An arginine on one of the target's helices stands out at this site, ringed by acidic and nonpolar side chains from the starting binder. The target is the plasmid maintenance system killer protein from Corynebacterium, possibly a single domain of it, and the binder is a helical miniprotein of 93 residues. All structures and binding effects here are computed, not measured, and may be mistaken.

Target sequence: MEFRRNSLRRFHTNGVPPKYIPPELRAAARRKLVMIARATNINDLRIPPANHLERLSGNLDGYYSIRVNAQWRIIFIWTEKGAVDVEFTDYHH

Starting binder: SEEEEIKVIRKDVEMLFKDFREEAKKLSEEQVKEAFKKAEKHMPKEDVERAKRAIASGEETLEDYNLVFKFMNYVLDEMDKIIAEIKRRRRRQ

Structure prediction before any mutation:
């Protein structure tokens, strides 16, 4: 699993929270990162349904997203070797 | 190897139980029971029963760990919904 930012990689690996992730979302965000890391198939991420797994379009064509809450998502590209370019983002479109 | 896979998922399951204990402090016993009831609806009964048995007596196989991981993610998702509702109600007071 490859991350867009070193701070997000450190968060997944050793739990050091990056400043840009709201404190109230950090536990849930880390659990979702672990889900992505464990998935062997993109469809594994349709569970739980609250993930709202979707394929993105436009300038994020080729990305998938899962939701952490109503406002924040984790986006990534899905490859044979798993997720790459993993990022936590406030995405409204 | 299977033994290395078990080591990884054991850590992931331990993280879920740490999160569960922290979130449960914010909820009543009745609210935690409600979260379990709602989580159970997302899985076949035999998988729920197997996950519950593994939690009670210990995980033994990779399948046991996988079912516990899936079940506890549903439970935490339901608990997060309840906590978010409590916070919304407090902002109105």
């Amino acid at each position: 699993m490859e991350f867009r930012r070193n701070s997000l990689r450190r968060f997944h690996t050793n739990g050091v929270p990056p400043k840009y992730i709201p404190p109230e979302l950090r536990a849930a965000a880390r659990r979702k990162l672990v889900m992505i890391a464990r998935a062997t198939n993109i469809n594994d991420l349709r569970i739980p349904p609250a993930n709202h797994l979707e394929r993105l379009s436009g300038n994020l064509d080729g990305y998938y997203s899962i939701r952490v809450n109503a406002q924040w998502r984790i986006i990534f590209i899905w490859t044979e070797k798993g997720a790459v370019d993993v990022e936590f983002t406030d995405y409204h479109h | 190897s299977e033994e290395e896979e078990i080591k990884v998922i054991r850590k992931d399951v331990e993280m879920l139980f740490k999160d569960f204990r922290e979130e449960a402090k914010k909820l009543s016993e009745e609210q935690v029971k409600e979260a379990f009831k709602k989580a159970e609806k997302h899985m076949p009964k035999e998988d729920v029963e197997r996950a519950k048995r593994a939690i009670a007596s210990g995980e033994e196989t990779l399948e046991d760990y996988n079912l516990v991981f899936k079940f506890m993610n549903y439970v935490l998702d339901e608990m997060d919904k309840i906590i978010a509702e409590i916070k919304r109600r407090r902002r109105r007071q």

That arginine, Arg31, shares a helical surface with the target's Lys32, Val34, Met35 and Arg38, beside a nonpolar loop running from Ile47 to Ala50. The binder meets this site mainly through helices 1 and 4. Each variant is made from, and compared with, the template, meaning the best design so far. Its substitutions carry forward only if it ranks higher.

## Variant 1: D12H, D77N

In binder helix 1, Asp12 rests against target Val34 and forms a salt bridge with Arg38. In helix 4, Asp77 only grazes target Lys32, Pro48 and Ala50. With histidine and asparagine in their places, predicted binding is reduced, and no reliable pose emerges. Neither substitution can be blamed individually.

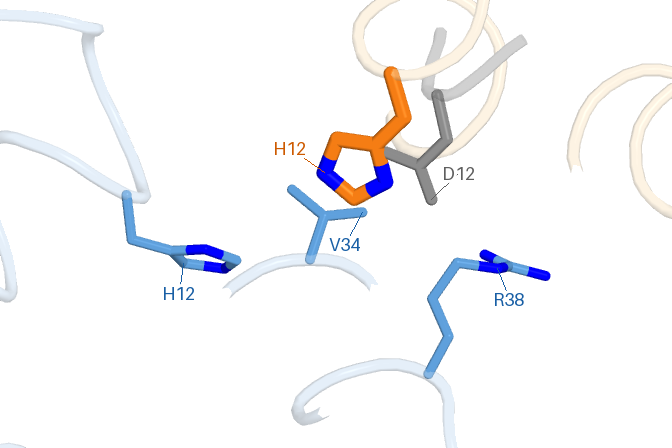
D12H near target His12, Val34 and Arg38, with the old side chain gray, the new one orange and target residues blue. These views use one predicted model apiece and draw its polar contacts as dashes; some don't hold up in repeat predictions, and the text doesn't count them.

## Variant 2: D19L, L76D

Binder Asp19 in helix 1 pairs with the charge of target Arg31, while Leu76 in helix 4 lies against the same side chain. Swapping their identities ranks lower and leaves the pose uncertain. Arginine has a charged tip on a hydrocarbon stem, so the placement of acidic and nonpolar partners probably matters.

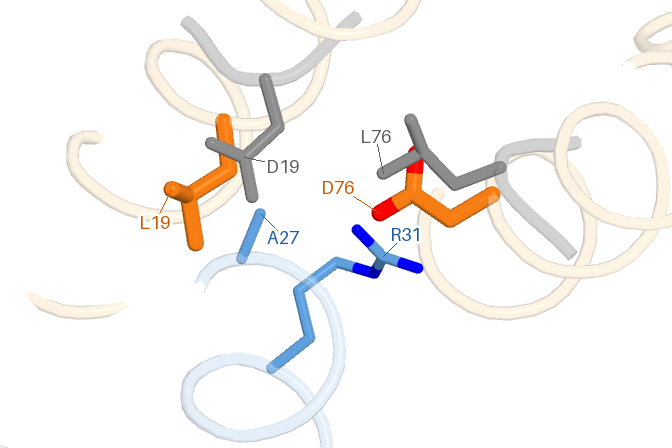
D19L and L76D beside target Ala27 and Arg31.

## Variant 3: V8D, E23Y, L76Y

On binder helix 1, Val8 brushes target Arg38, and Glu23 forms a salt bridge with Arg31, the residue that binder Leu76 also touches. Predicted binding is greatly reduced, with no dependable pose. The tyrosines may crowd Arg31, though the substitutions cannot be separated.

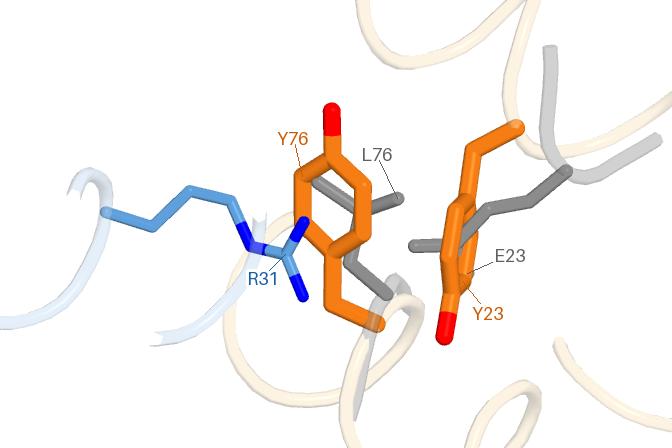
L76Y and E23Y around target Arg31, with the variant laid onto the template's pose.

## Variant 4: D77S, D80E

Both positions lie on binder helix 4, where Asp77 skims the target loop and Asp80 pairs with target Arg31. Predicted binding is essentially unchanged, and the template stays. Ser77 settles against target Pro48, and Glu80 keeps the salt bridge, suggesting that a longer acid can serve there.

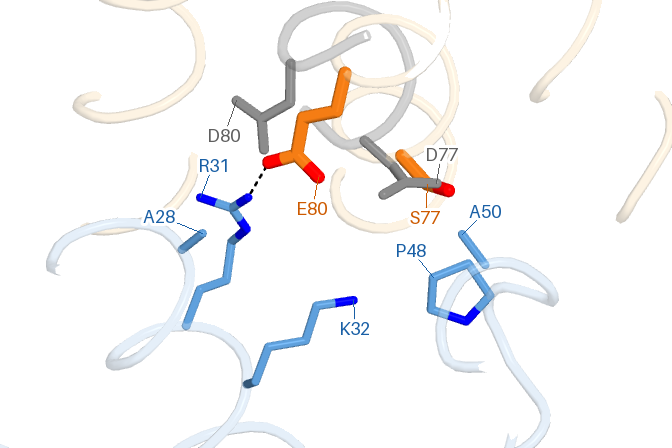
D77S and D80E with target Arg31, Lys32, Pro48 and Ala50.

## Variant 5: D80V

Valine replaces binder Asp80, a charge partner of target Arg31. This variant ranks far lower and cannot be placed with confidence. The likely cause is the lost salt bridge, which a branched, nonpolar side chain cannot supply.

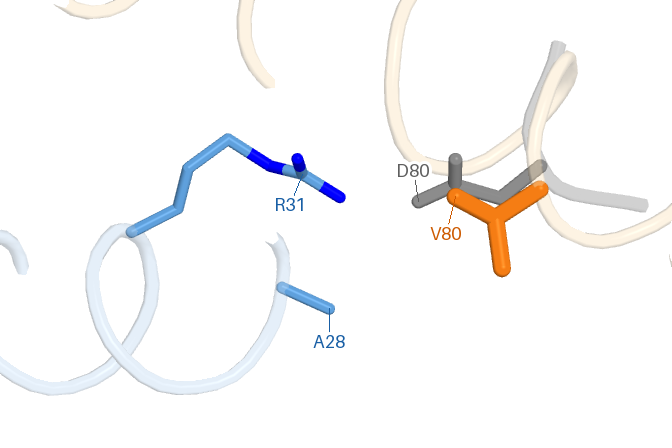
D80V next to target Ala28 and Arg31.

## Variant 6: F69E

Phe69, on binder helix 4, lies across target Val34 and Arg38. With glutamate there, predicted binding is sharply reduced and the pose is unresolved. An acid might seem a natural partner for Arg38, but this position appears to need a large nonpolar surface to cover the valine and the arginine's stem.

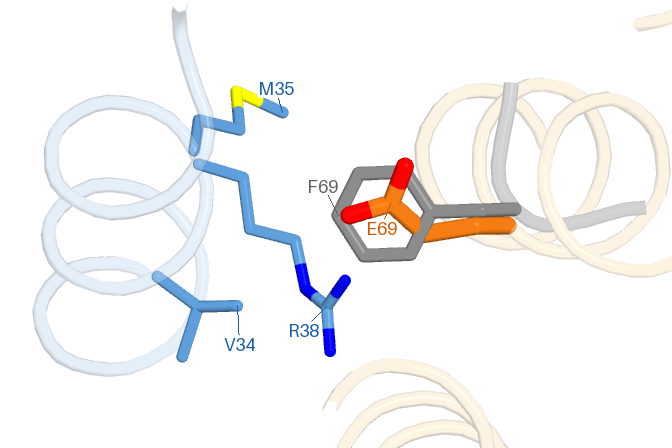
F69E facing target Val34, Met35 and Arg38.

## Variant 7: L76A

Binder Leu76, which leans on target Arg31, is trimmed to alanine. The variant ranks lower and has no trustworthy pose. Since alanine suits helices well, lost packing against the arginine is a likelier cause than a weakened helix.

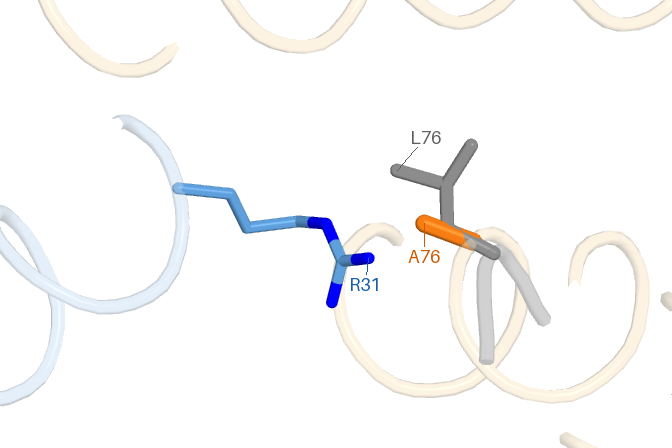
L76A beside target Arg31.

## Variant 8: E23L, D77I

Nonpolar residues replace binder Glu23, which pairs with target Arg31, and Asp77, which hardly reaches the target. Predicted binding is improved, and this becomes the template.

Ile77 sits against target Pro48 and Ala50, while Leu23 finds no lasting partner. Binder Asp19, His42 and Tyr74 lose their packing with target Arg31, Pro49 and Ile47, respectively. Closer contact between position 77 and the loop may outweigh these losses, although that substitution is not tested alone.

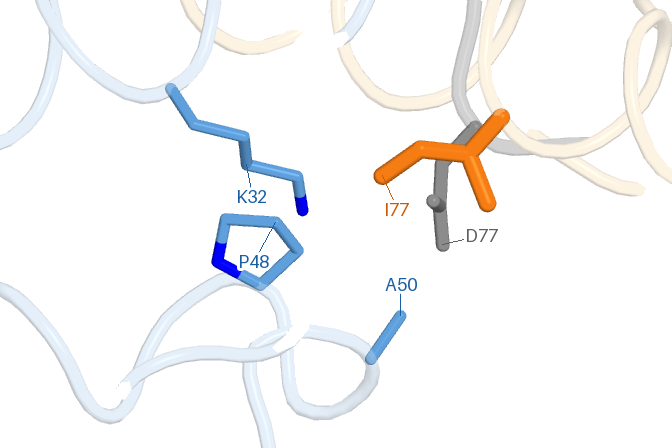
D77I with target Lys32, Pro48 and Ala50.

## Variant 9: D12Y, Y74L, I77D

Binder Asp12 meets target Val34 and Arg38. On helix 4, Tyr74 touches target Pro48 and Pro49, and Ile77 touches Pro48 and Ala50. Replacing them together ranks far higher, and all three substitutions carry forward.

Tyr12 trades the salt bridge for packing on Arg38 and still covers Val34. Leu74 fits against target Ile47 and Pro48, and the restored Asp77 now pairs with Lys32 while touching Pro48. His42, on binder helix 2, regains target Pro49. Better nonpolar fit on both helix and loop is a plausible explanation, but the credit belongs to the set.

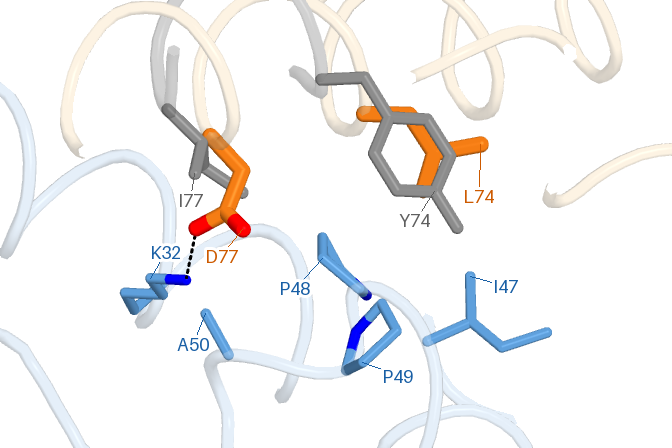
Y74L and I77D near target Lys32 and the loop from Ile47 to Ala50.

## Variant 10: F69P

Proline takes the place of binder Phe69, whose ring covers target Val34 and Arg38. Predicted binding is reduced. Pro69 scarcely reaches Arg38, and binder Ile9 and Asn66 lose their hold on it, while binder Lys70 and Asn73 gain loop contacts. Losing the ring, perhaps along with some distortion of helix 4, seems to loosen the region around Arg38.

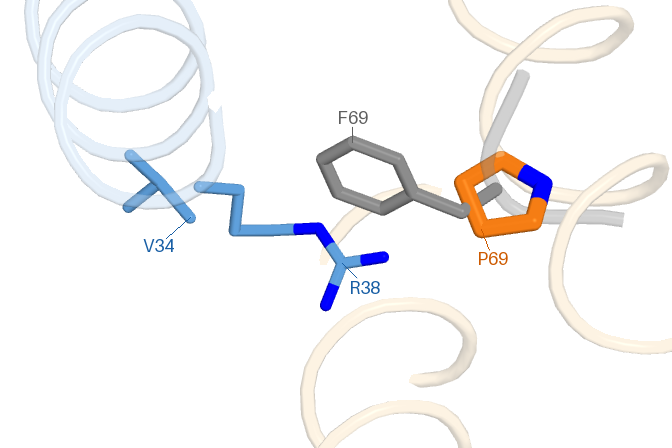
F69P opposite target Val34 and Arg38.

## Variant 11: N66Q, D77P

On binder helix 4, Asn66 hydrogen-bonds to target Arg38, and Asp77 engages target Lys32 and Pro48. The variant ranks far lower, without a reliable pose. Proline removes the charge and probably disrupts the helix, and the longer glutamine may also misplace its amide.

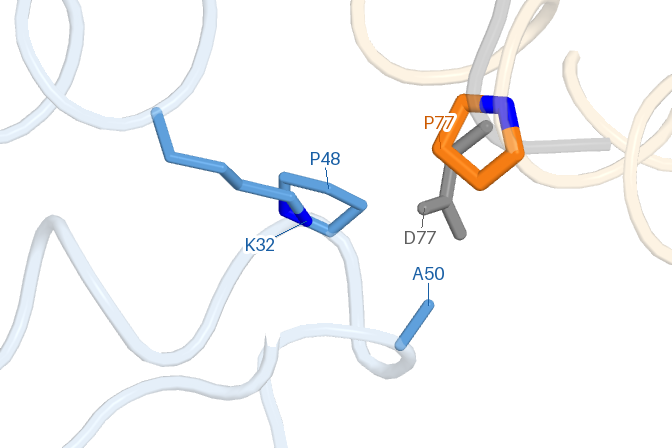
D77P near target Lys32, Pro48 and Ala50.

## Variant 12: L23E, D77E

Binder Leu23 has no stable target contact, whereas Asp77 pairs with target Lys32 and touches Pro48. With glutamate at both positions, predicted binding is improved, giving a new template.

Glu23 restores the salt bridge to target Arg31. Glu77 keeps the aspartate's contacts and adds target Ala50, so its extra methylene may combine the reach of isoleucine with a useful charge. Either substitution, or both, could account for the gain.

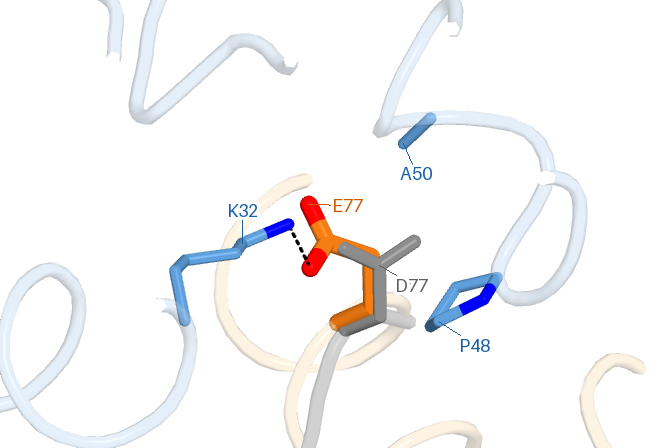
D77E alongside target Lys32, Pro48 and Ala50.

## Variant 13: L74K

Binder Leu74 nestles against target Ile47 and Pro48. Lysine here ranks far lower. The binder adopts a different pose, in which Lys74 has no steady partner. Burying a charge against this nonpolar loop is probably too costly.

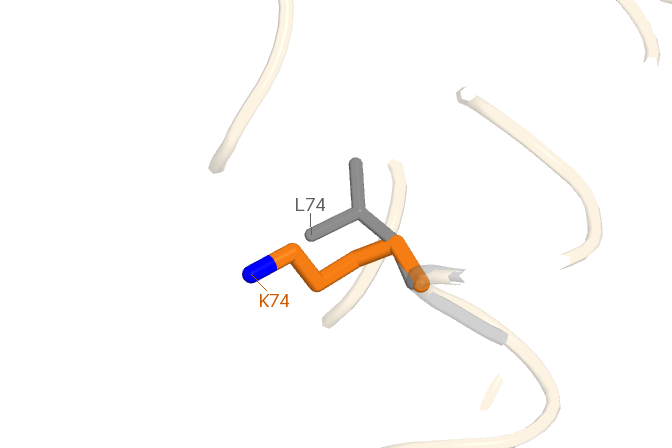
L74K with the old binder laid onto the new pose, and no target residue close enough to draw.

## Variant 14: I9W, L76Y

Aromatic residues replace Ile9, which contacts target Arg38 from binder helix 1, and Leu76, which contacts target Arg31. Predicted binding is greatly reduced.

Both rings keep those partners, binder Phe69 gains target Met35, and Glu77 hydrogen-bonds to the backbone of target Ala50. However, binder Glu23 and Glu77 lose their salt bridges, and Met15 leaves target Val34. The added bulk seems to shift the interface at the expense of charge pairing.

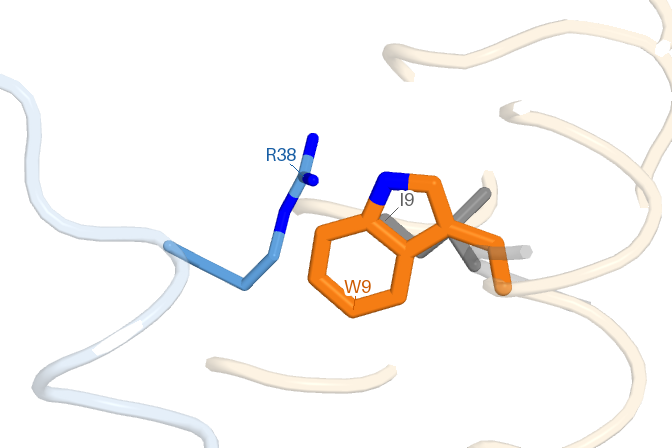
I9W beside target Arg38.

## Variant 15: K81A

Lys81, on binder helix 4, makes only glancing contact with target Ala50. The alanine variant ranks higher and becomes the template. Ala81 has no persistent target contact, so contacts do not explain the gain. Alanine may stabilize the helix, or removing a positive charge may ease the approach to a basic surface.

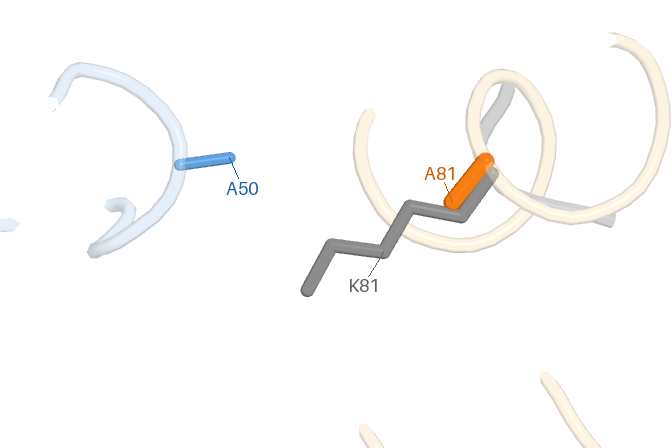
K81A near target Ala50.

## Variant 16: I9T, L16M

In binder helix 1, Ile9 lies against target Arg38 and Leu16 against target Arg31. The pair of substitutions leaves predicted binding reduced. Thr9 hydrogen-bonds to Arg38, Met16 only grazes Arg31, and binder Phe69 picks up target Met35. The new contacts apparently fail to repay the packing lost along the arginines.

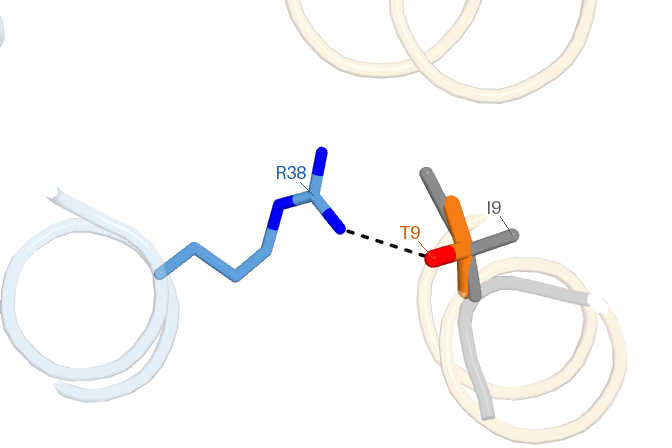
I9T next to target Arg38.

## Variant 17: F69M, L74A, D80E

Along binder helix 4, Phe69 covers target Val34 and Arg38, Leu74 meets Ile47 and Pro48, and Asp80 pairs with Arg31. This combination ranks far lower. Met69 retains only Arg38, Ala74 just brushes Pro48, and Glu80 preserves the salt bridge. Because D80E is tolerated in variant 4, the thinner nonpolar packing is the likelier cause.

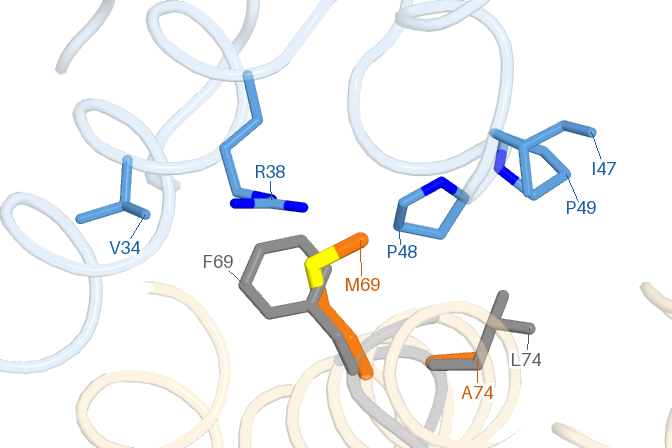
F69M and L74A with target Val34, Arg38, Ile47 and Pro48.

## What the predictions favor

The best design is variant 15, which ranks far higher than the starting binder and differs from it by D12Y, Y74L, D77E and K81A.

Final binder: SEEEEIKVIRKYVEMLFKDFREEAKKLSEEQVKEAFKKAEKHMPKEDVERAKRAIASGEETLEDYNLVFKFMNLVLEEMDAIIAEIKRRRRRQ

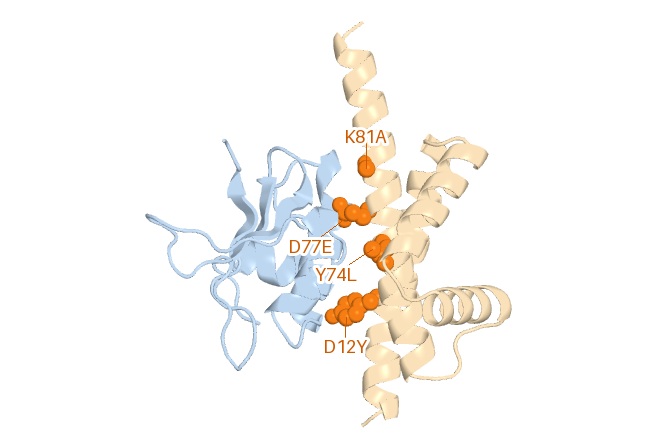
The final complex, with the target pale blue, the binder pale orange and side chains that differ from the start as orange spheres.

Around target Arg31, the predictions favor acids at binder positions 19, 23 and 80, with nonpolar support from Met15, Leu16 and Leu76. The acid at 80 has the clearest evidence, while the one at 23 appears more dispensable. Every variant that replaces Leu76, whether with a smaller, charged or aromatic residue, ranks lower.

Over target Val34 and Arg38, they favor broad packing from binder Phe69, Tyr12 and Ile9, with Asn66 supplying a hydrogen bond and Asn73 resting on neighboring target Met35. At the target loop, they favor leucine at binder position 74, His42 against target Pro49, and a glutamate at 77 that also reaches target Lys32. Alanine is preferred to lysine at 81.

The predictions argue against a charge at 69 or 74, less nonpolar bulk than the final design has at those positions, and proline within helix 4. The preferences at 9, 12, 16, 19, 23, 66 and 77 rest on combined substitutions and are less certain, and those at 15, 42 and 73 rest on modelled contacts alone.